# An antibody Fv against a CYTH domain-containing protein

The target is a CYTH domain-containing protein from unclassified Elusimicrobiota, possibly a single domain of it: MNNFISNDVSLDVLDTESVLEVTSKNVLGFKKRFKFFNAHFEYKNFLGRKRKVYYSLIEKIYYDKNKIKIKLYGKMFAITLCGVENSGENYEKLKKLTGF

The starting antibody Fv has these heavy and light chains: VH: EVQLQQSGPELVQPGASVKISCKTSGYDITKYPQHWVKQSHGKSLEWIGGIDLKEDDISYKQSFKDKATLTVDKSSSTAYMELNSLTSEDSAVYYCATFGLRYWGQGTLVTVSA VL: DILLTQSPAILSVSPGERVSFSCRASQSVYDNLHWFQQRINGSPRLLIEYASKLFSGIPSRFSGSGSGTDFTLTINSVESEDIADYYCQQSDESPWTFGSGTKLEIK

Computed backbone of the complex, before any changes:
Amino acid sequence: MNNFISNDVSLDVLDTESVLEVTSKNVLGFKKRFKFFNAHFEYKNFLGRKRKVYYSLIEKIYYDKNKIKIKLYGKMFAITLCGVENSGENYEKLKKLTGF
Amino acid sequence: EVQLQQSGPELVQPGASVKISCKTSGYDITKYPQHWVKQSHGKSLEWIGGIDLKEDDISYKQSFKDKATLTVDKSSSTAYMELNSLTSEDSAVYYCATFGLRYWGQGTLVTVSA
Amino acid sequence: DILLTQSPAILSVSPGERVSFSCRASQSVYDNLHWFQQRINGSPRLLIEYASKLFSGIPSRFSGSGSGTDFTLTINSVESEDIADYYCQQSDESPWTFGSGTKLEIK
């Protein structure tokens, strides 16, 4: 085997569908929908702009006072998912998905 | 009580600029986005953009990126929108809003006369 | 950009009648669809947020339903103060967009 690996088609189809979706809702009722893929997650901020975060940028994921928190390397504050329905169950699913 | 008080009507010449103010009270302007909306006479509402100091983000509808500039003065709790290079197409009522679009200012009429 | 299509352009009804306003999105906005009222010379006023949640201080004769691409605002018994233009608005993605509006007239 010549150690050549063709990867051009496989790269085009990776991570096209979310495997877990979580909606956060703050105390004022404003929502954010988080879509978790195999290697990254996406959400739209409160202005509707799409943000993409690769799991390699995650320092830790933890559960505190019914909130799912995602701490990124180099950031002072965690991304906080509050008001999530079945938050403990969704936290465990998220840990399994991301390996944290 | 959340309140948004906008500056008064403007009558301006083509090619000029105008800066509309939106004085806020009843909340911390640094914690919730400020939005701006255009309404031309007899037309629907058009979102111009928003400024979110908490996320350090400013977003514009593409058609307004070279037309509008959004700023906030934290010390006076006032949001601003500057419109440049005015034409008759810019004649409209302009609104500020916050907490999403829950609370609105009274509107500022801008008239660009030939 | 997400297009919101409102129909009809004008509704003309008698006081006490039930009326429904339609809004269709060009792609799913989930429940990120909101309804506004604008009376003559007034600012827009939020009625319904997130498709079906009645905003604080809004009379209970207003209700909203739908999800995805098809949404309905309903006034179950129209009153004279309901004479206004009605707009739908989506907040699912930037740029936020509004429908073209439906004018409610009272006979």
């Amino acid at each position: 085997m010549n150690n050549f690996i063709s990867n051009d088609v496989s790269l085009d189809v990776l991570d096209t569908e979310s495997v877990l979706e979580v909606t956060s809702k703050n105390v004022l009722g404003f929502k954010k929908r988080f879509k978790f893929f195999n290697a990254h997650f996406e959400y739209k901020n409160f202005l509707g702009r799409k943000r993409k975060v690769y799991y390699s940028l995650i320092e830790k994921i933890y559960y505190d006072k019914n909130k799912i928190k995602i701490k990124l390397y180099g950031k002072m504050f965690a991304i906080t998912l509050c008001g999530v329905e079945n938050s403990g169950e969704n936290y465990e699913k998220l840990k399994k998905l991301t390996g944290f | 009580e959340v309140q948004l008080q906008q500056s008064g009507p403007e009558l301006v010449q083509p090619g000029a600029s105008v800066k509309i103010s939106c004085k806020t009270s009843g909340y911390d302007i640094t914690k919730y986005p400020q939005h701006w909306v255009k309404q031309s006479h007899g037309k629907s509402l058009e979102w111009i953009g928003g400024i979110d100091l908490k996320e350090d983000d400013i977003s514009y509808k593409q058609s307004f990126k070279d037309k509008a500039t959004l700023t906030v003065d934290k010390s006076s709790s006032t949001a601003y929108m500057e419109l440049n290079s005015l034409t008759s197409e810019d004649s409209a009522v302009y609104y500020c809003a916050t907490f999403g679009l829950r609370y609105w200012g009274q509107g500022t009429l801008v008239t660009v006369s030939a | 950009d997400i297009l919101l299509t409102q129909s009809p352009a004008i509704l003309s009804v008698s006081p006490g009648e039930r009326v429904s306003f339609s809004c269709r999105a060009s792609q799913s906005v989930y429940d990120n669809l909101h309804w506004f009222q604008q009376r003559i010379n007034g600012s827009p006023r939020l009625l319904i947020e997130y498709a079906s949640k009645l905003f604080s201080g809004i009379p209970s004769r207003f209700s909203g339903s739908g999800s995805g691409t098809d949404f309905t605002l309903t006034i179950n018994s129209v009153e004279s103060e309901d004479i206004a233009d009605y707009y739908c608005q989506q907040s699912d993605e930037s740029p936020w967009t509004f429908g073209s509006g439906t004018k409610l007239e009272i006979k």

Numbering is sequential along each chain. Antibody residues are labelled heavy or light, and unlabelled residues belong to the target.

The site lies mostly on strands and is rich in basic residues: K31, K32, R33, K35, K44, R49 and R51. Loops contribute the hydrophobic L28, F46 and L47, and a strand adds F30. All structures and binding changes here come from a computer model that assesses predicted interfaces, and none is measured.

## The contacts around L28 and R49

Round 1 tries heavy R102Y with light Y30N, and the pair ranks far worse than the start. Originally, heavy R102 in CDR-H3 hydrogen-bonds to the L28 backbone and rests against F30, while light Y30 in CDR-L1 lies against R33 and hydrogen-bonds to K35. The variant cannot be placed reliably on the target, so neither mutation can be singled out.

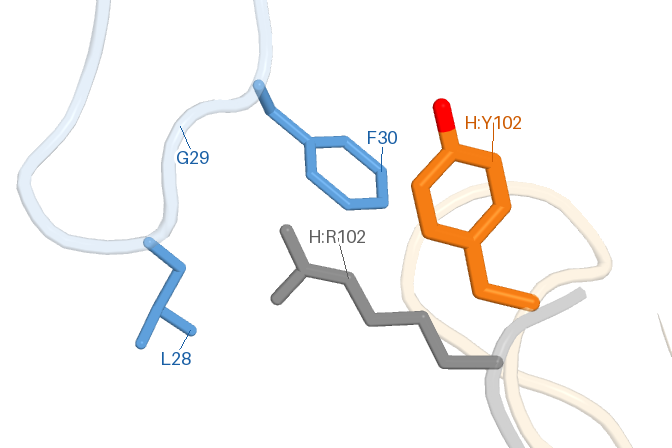
Heavy R102Y near target L28, G29 and F30, with the old side chain gray, the new one orange and target residues blue. Dashes in these pictures mark polar contacts in a single prediction; only those that persist from model to model count as bonds in the text.

In round 2, heavy R102I with light Y50F ranks about level with the start. Heavy I102 keeps no lasting contact. In CDR-L2, light F50 gives up the tyrosine's contact with K31, including a backbone hydrogen bond, and settles against L28, G29 and F30. Light W96 also gains contacts with F30 and L47, so new packing may offset the lost bonds.

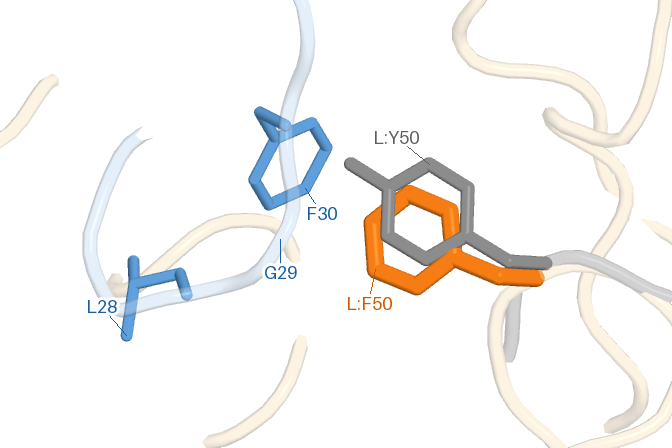
Light Y50F near target L28, G29 and F30, with the old binder laid onto the new pose.

Heavy I58Y, in round 3, leaves the ranking essentially unchanged. This CDR-H2 position hydrogen-bonds to R49 through its backbone, and with tyrosine it only grazes R49. The larger side chain apparently finds nothing useful to reach.

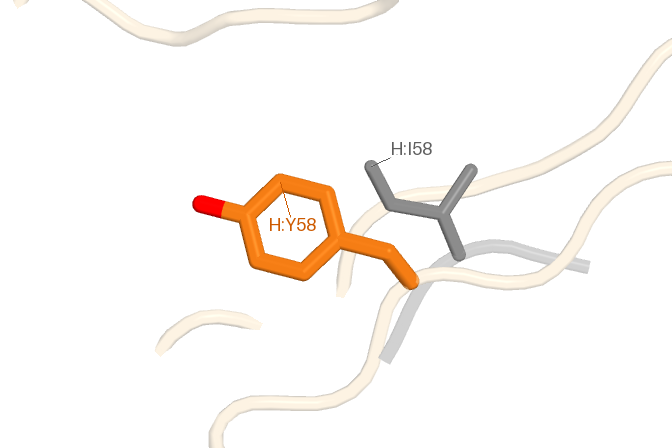
Heavy I58Y, with no target residue close enough to be drawn.

Round 4 combines heavy D57T/R102K and ranks far worse. Heavy D57 in CDR-H2 forms salt bridges with R49 and R51, hydrogen-bonds to N45 and touches L47. Threonine removes its charge, while lysine at heavy 102 keeps a charge but loses arginine's flat guanidinium group. Losing the acid is a plausible cause, but the mutations come together and no trustworthy complex emerges. The start remains the running best.

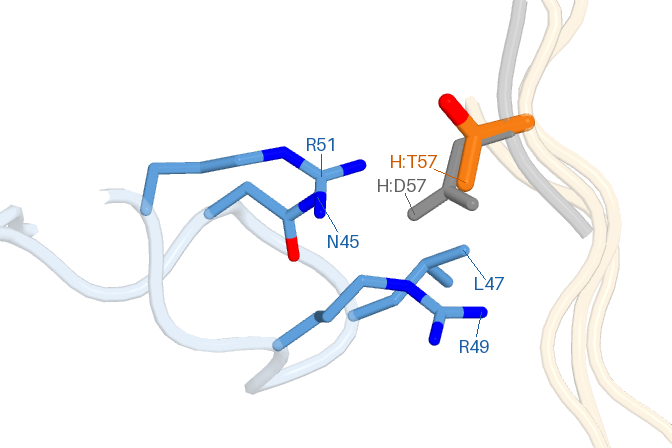
Heavy D57T near target N45, L47, R49 and R51, with the variant laid onto the earlier design's pose.

## The F30 surface and its basic neighbours

Round 5 makes heavy F99L, which ranks better. The CDR-H3 phenylalanine touches L28 and F30, whereas leucine retains only F30. The gains appear in CDR-H1: heavy Y32 now hydrogen-bonds to N26 and meets F30, and heavy P33 reaches F46. A smaller, still hydrophobic side chain seems to let that loop sit closer. This variant becomes the running best.

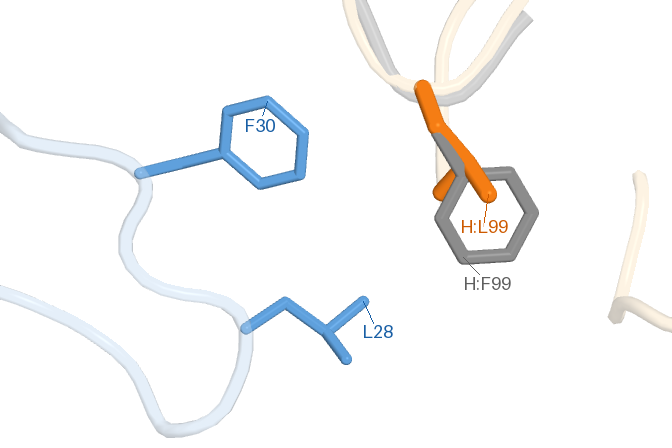
Heavy F99L beside target L28 and F30.

With light Y30F, round 6 ranks worse than the running best. The ring still lies against R33, but without its hydroxyl it cannot hydrogen-bond to K35. Since only that group is removed, a polar contact with this basic patch appears to matter.

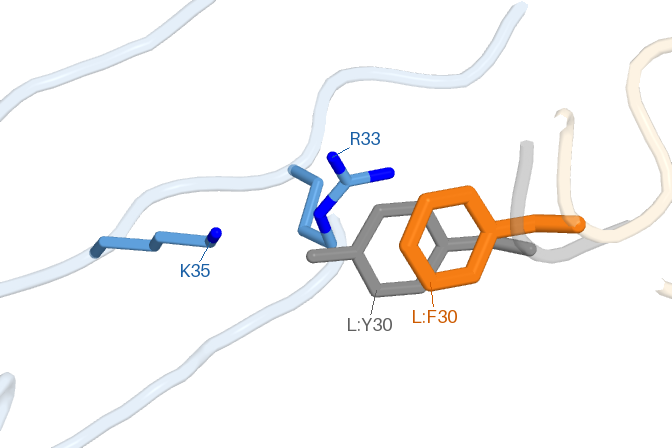
Light Y30F beside target R33 and K35.

Round 7 introduces heavy E55Y/S59Y and ranks far worse. In CDR-H2, heavy E55 makes a salt bridge with K32 and a hydrogen bond to N45, but tyrosine merely brushes K32. Heavy S59 touches L47 and R49, and its replacement keeps only R49. Light S94 also loses its packing against G48. The bulky rings may fit this loop poorly, though their effects cannot be separated.

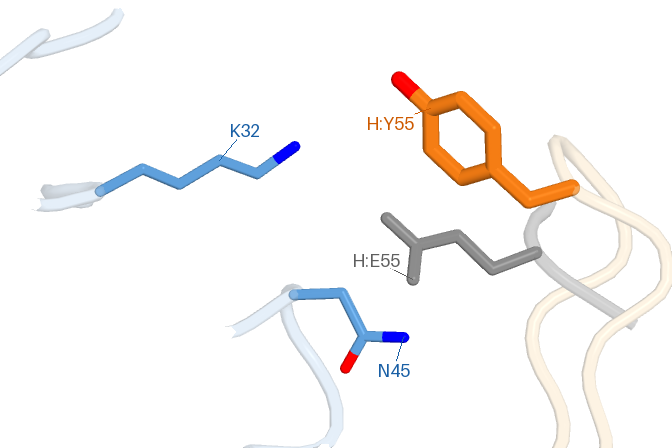
Heavy E55Y near target K32 and N45.

Heavy I51W with light S94L ranks worse in round 8. Heavy 51 hardly reaches L47 with either side chain. In CDR-L3, light L94 touches G48 and R49 but lacks the serine's backbone-to-backbone hydrogen bond with G48. Salt bridges also shift: light E93 loses K44, heavy E55 trades K32 for R51, and light D31 gains R33. The added bulk may disturb the alignment of the loops.

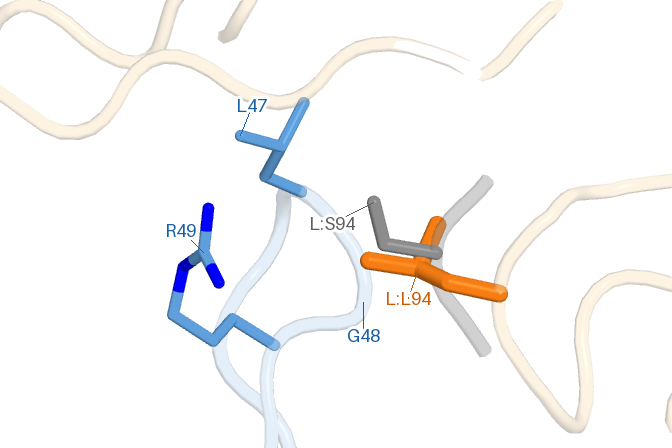
Light S94L beside target L47, G48 and R49.

Round 9, heavy E55A with light Y50F, ranks about the same as the running best. Alanine gives up the K32 and N45 contacts, and light F50 leaves K31 for G29 and F30. Heavy Y32 loses N26 and F30, but heavy L99 and heavy R102 gain packing against L28, and light D92 pairs with R33. The heavy E55 salt bridge thus looks dispensable in this combination, so its loss may not by itself explain round 7.

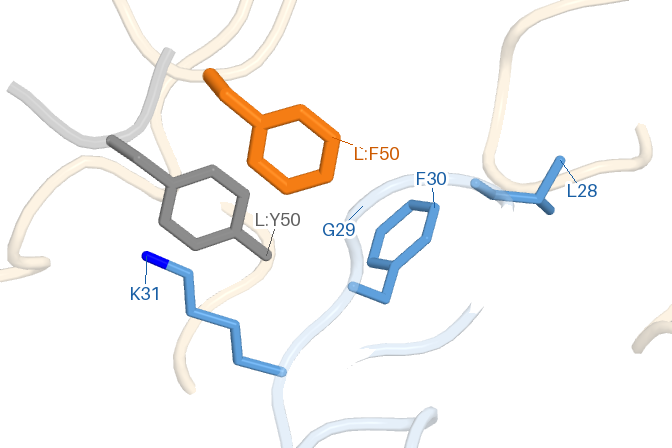
Light Y50F near target L28, G29, F30 and K31.

In round 10, heavy S59Q with light Y30P ranks worse. Glutamine keeps the serine's contacts with L47 and R49, while proline holds neither R33 nor K35. The lost contacts point toward light 30, in line with round 6, although the glutamine may contribute.

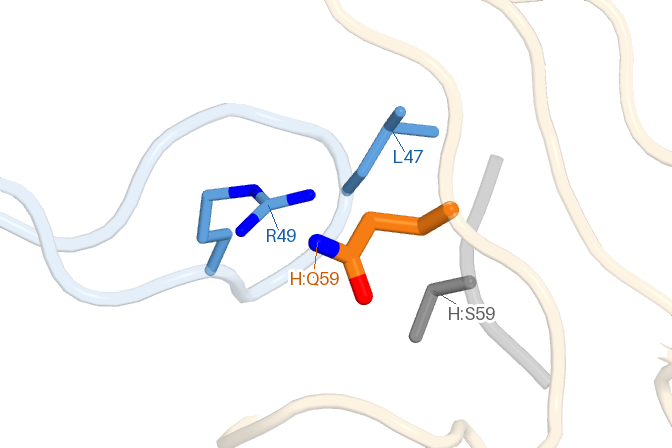
Heavy S59Q beside target L47 and R49.

Light Y30E/Y50F holds roughly even in round 11. Glutamate loses the bond to K35 but forms a salt bridge with R33, suggesting that an acid can stand in for tyrosine on this basic patch. Light F50 again leaves K31, this time for L28, G29 and F30. Light W96 gains F30 and L47, while heavy Y32 loses N26 and F30. The running best still carries only heavy F99L.

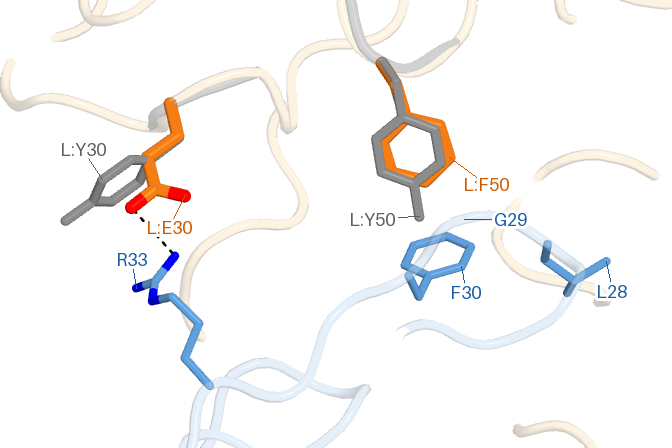
Light Y30E/Y50F near target L28, G29, F30 and R33, with the old binder laid onto the new pose.

Round 12 pairs heavy I58Y with light Y50W, and the result ranks worse. Heavy Y58 keeps the backbone bond to R49. Light W50 lies against G29 and F30 without the bond to K31, and heavy Y32 loses N26. Because heavy I58Y alone was neutral in the starting design, tryptophan is the likelier cause, perhaps through its size.

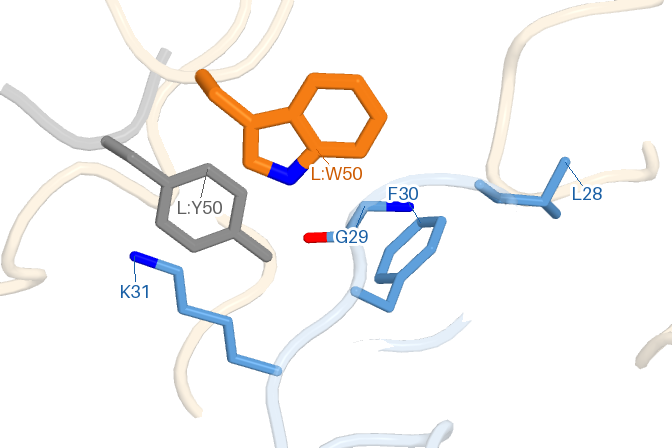
Light Y50W near target L28, G29, F30 and K31.

## The F46 and L47 loop and the adjoining strand

Heavy G100W/R102Y ranks far worse in round 13. Heavy G100 only skims F30, next to where heavy R102 engages L28 and F30. With both replaced, the model finds no convincing arrangement. Large rings may crowd CDR-H3. Heavy R102Y also featured in the steep drop of round 1, but neither round isolates it.

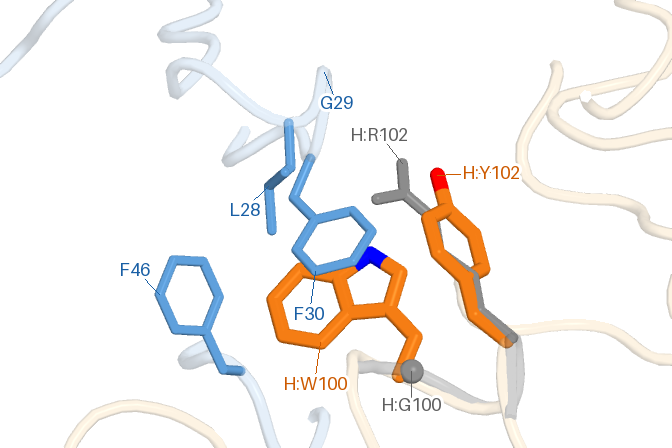
Heavy G100W/R102Y near target L28, G29, F30 and F46.

In round 14, heavy G100Q with light W96F ranks better. Where glycine offered almost nothing, glutamine lies against F30 and F46 and hydrogen-bonds to the F46 backbone. Its slender chain and polar tip suit a gap lined by rings and exposed backbone. In CDR-L3, tryptophan made only glancing contact with F46, L47 and G48, whereas phenylalanine sits against L47. Either mutation or both may supply the gain, and both join heavy F99L in the running best.

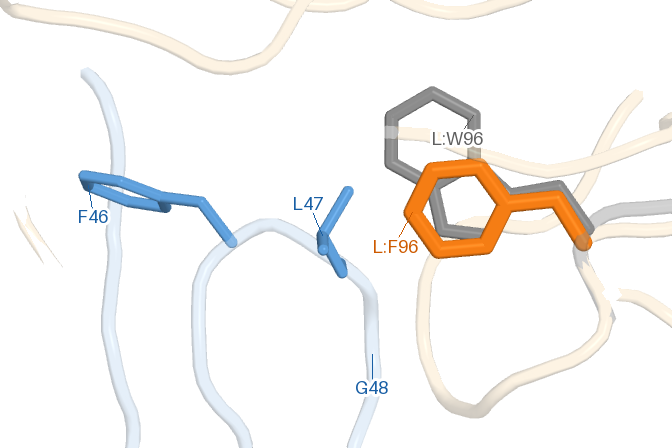
Light W96F beside target F46, L47 and G48.

Round 15 tests heavy P33A, with no appreciable change in rank. Proline touches F46 and L47, while alanine scarcely reaches L47. Heavy Y32 loses N26 and F46, and heavy E55 exchanges its hydrogen bond to N45 for one to the F46 backbone. The contacts do not make clear why these losses cost so little. Proline stays.

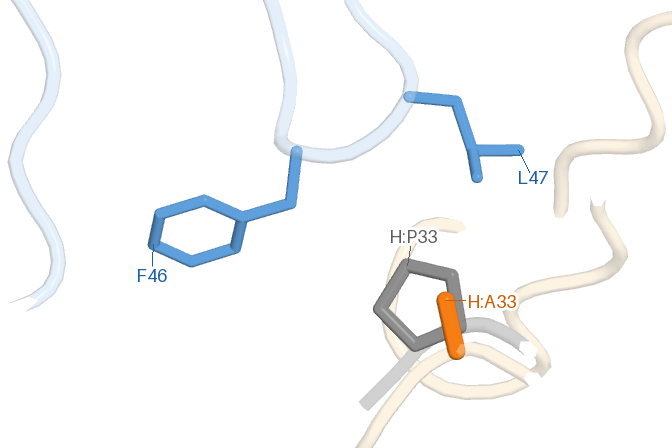
Heavy P33A beside target F46 and L47.

Light Y50F on its own ranks worse in round 16. Phenylalanine keeps F30 but loses K31 and its backbone hydrogen bond. Heavy L99 also loses F30, heavy Q100 its bond to F46, and light Y30 its bond to K35. The hydroxyl seems to steady this particular arrangement. In the earlier, neutral rounds, the same mutation came with other changes and gained contacts that may have compensated.

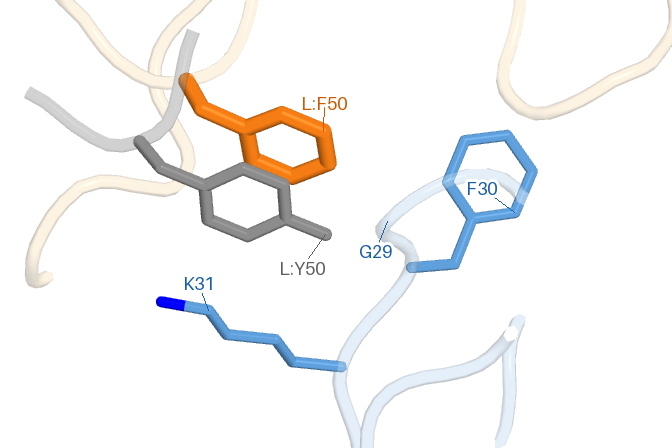
Light Y50F near target G29, F30 and K31.

## What this target wants from a binder

The best design overall is that of round 14, carrying heavy F99L/G100Q and light W96F. It ranks far better than the start, and its predicted interface is moderately confident.

Its sequences are: VH: EVQLQQSGPELVQPGASVKISCKTSGYDITKYPQHWVKQSHGKSLEWIGGIDLKEDDISYKQSFKDKATLTVDKSSSTAYMELNSLTSEDSAVYYCATLQLRYWGQGTLVTVSA VL: DILLTQSPAILSVSPGERVSFSCRASQSVYDNLHWFQQRINGSPRLLIEYASKLFSGIPSRFSGSGSGTDFTLTINSVESEDIADYYCQQSDESPFTFGSGTKLEIK

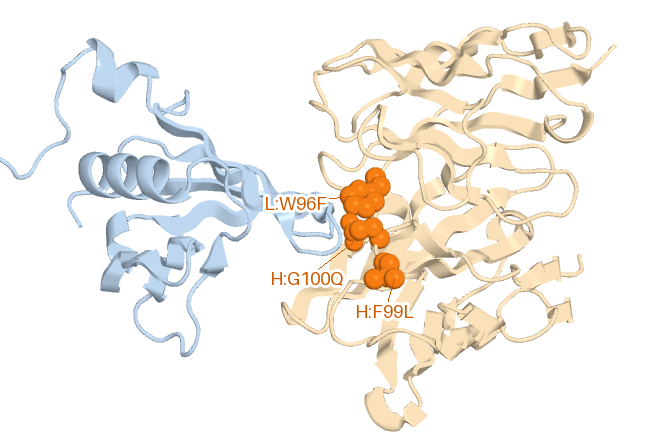
The final complex, with the target pale blue, the binder pale orange and side chains that differ from the start as orange spheres.

The predictions favor moderately sized side chains against the hydrophobic centre. Leucine at heavy 99 suits F30. Glutamine at heavy 100, reaching F30 and F46, and phenylalanine at light 96, meeting L47, are supported as a pair. Heavy Y32 also lines this surface.

Around that centre, the predictions favor polar partners for basic residues and exposed backbone. Tyrosine suits light 50 and light 30, with glutamate a possible alternative at light 30. The best design retains heavy D57 against R49 and R51, light D31 against K31, light D92 and light E93 against K44, light S94 against G48, and heavy R102 against L28, though their individual contributions are not isolated. Heavy 33 and 58 tolerate the substitutions tried, as do heavy 55 with alanine and heavy 102 with isoleucine when light Y50F accompanies them.

The changes to avoid, on these predictions, are removing the tyrosine hydroxyl at light 30 or light 50 without a compensating contact, the heavy D57T/R102K pair, and combinations that put large rings at heavy 51, 55, 59, 100 or 102, or tryptophan at light 50.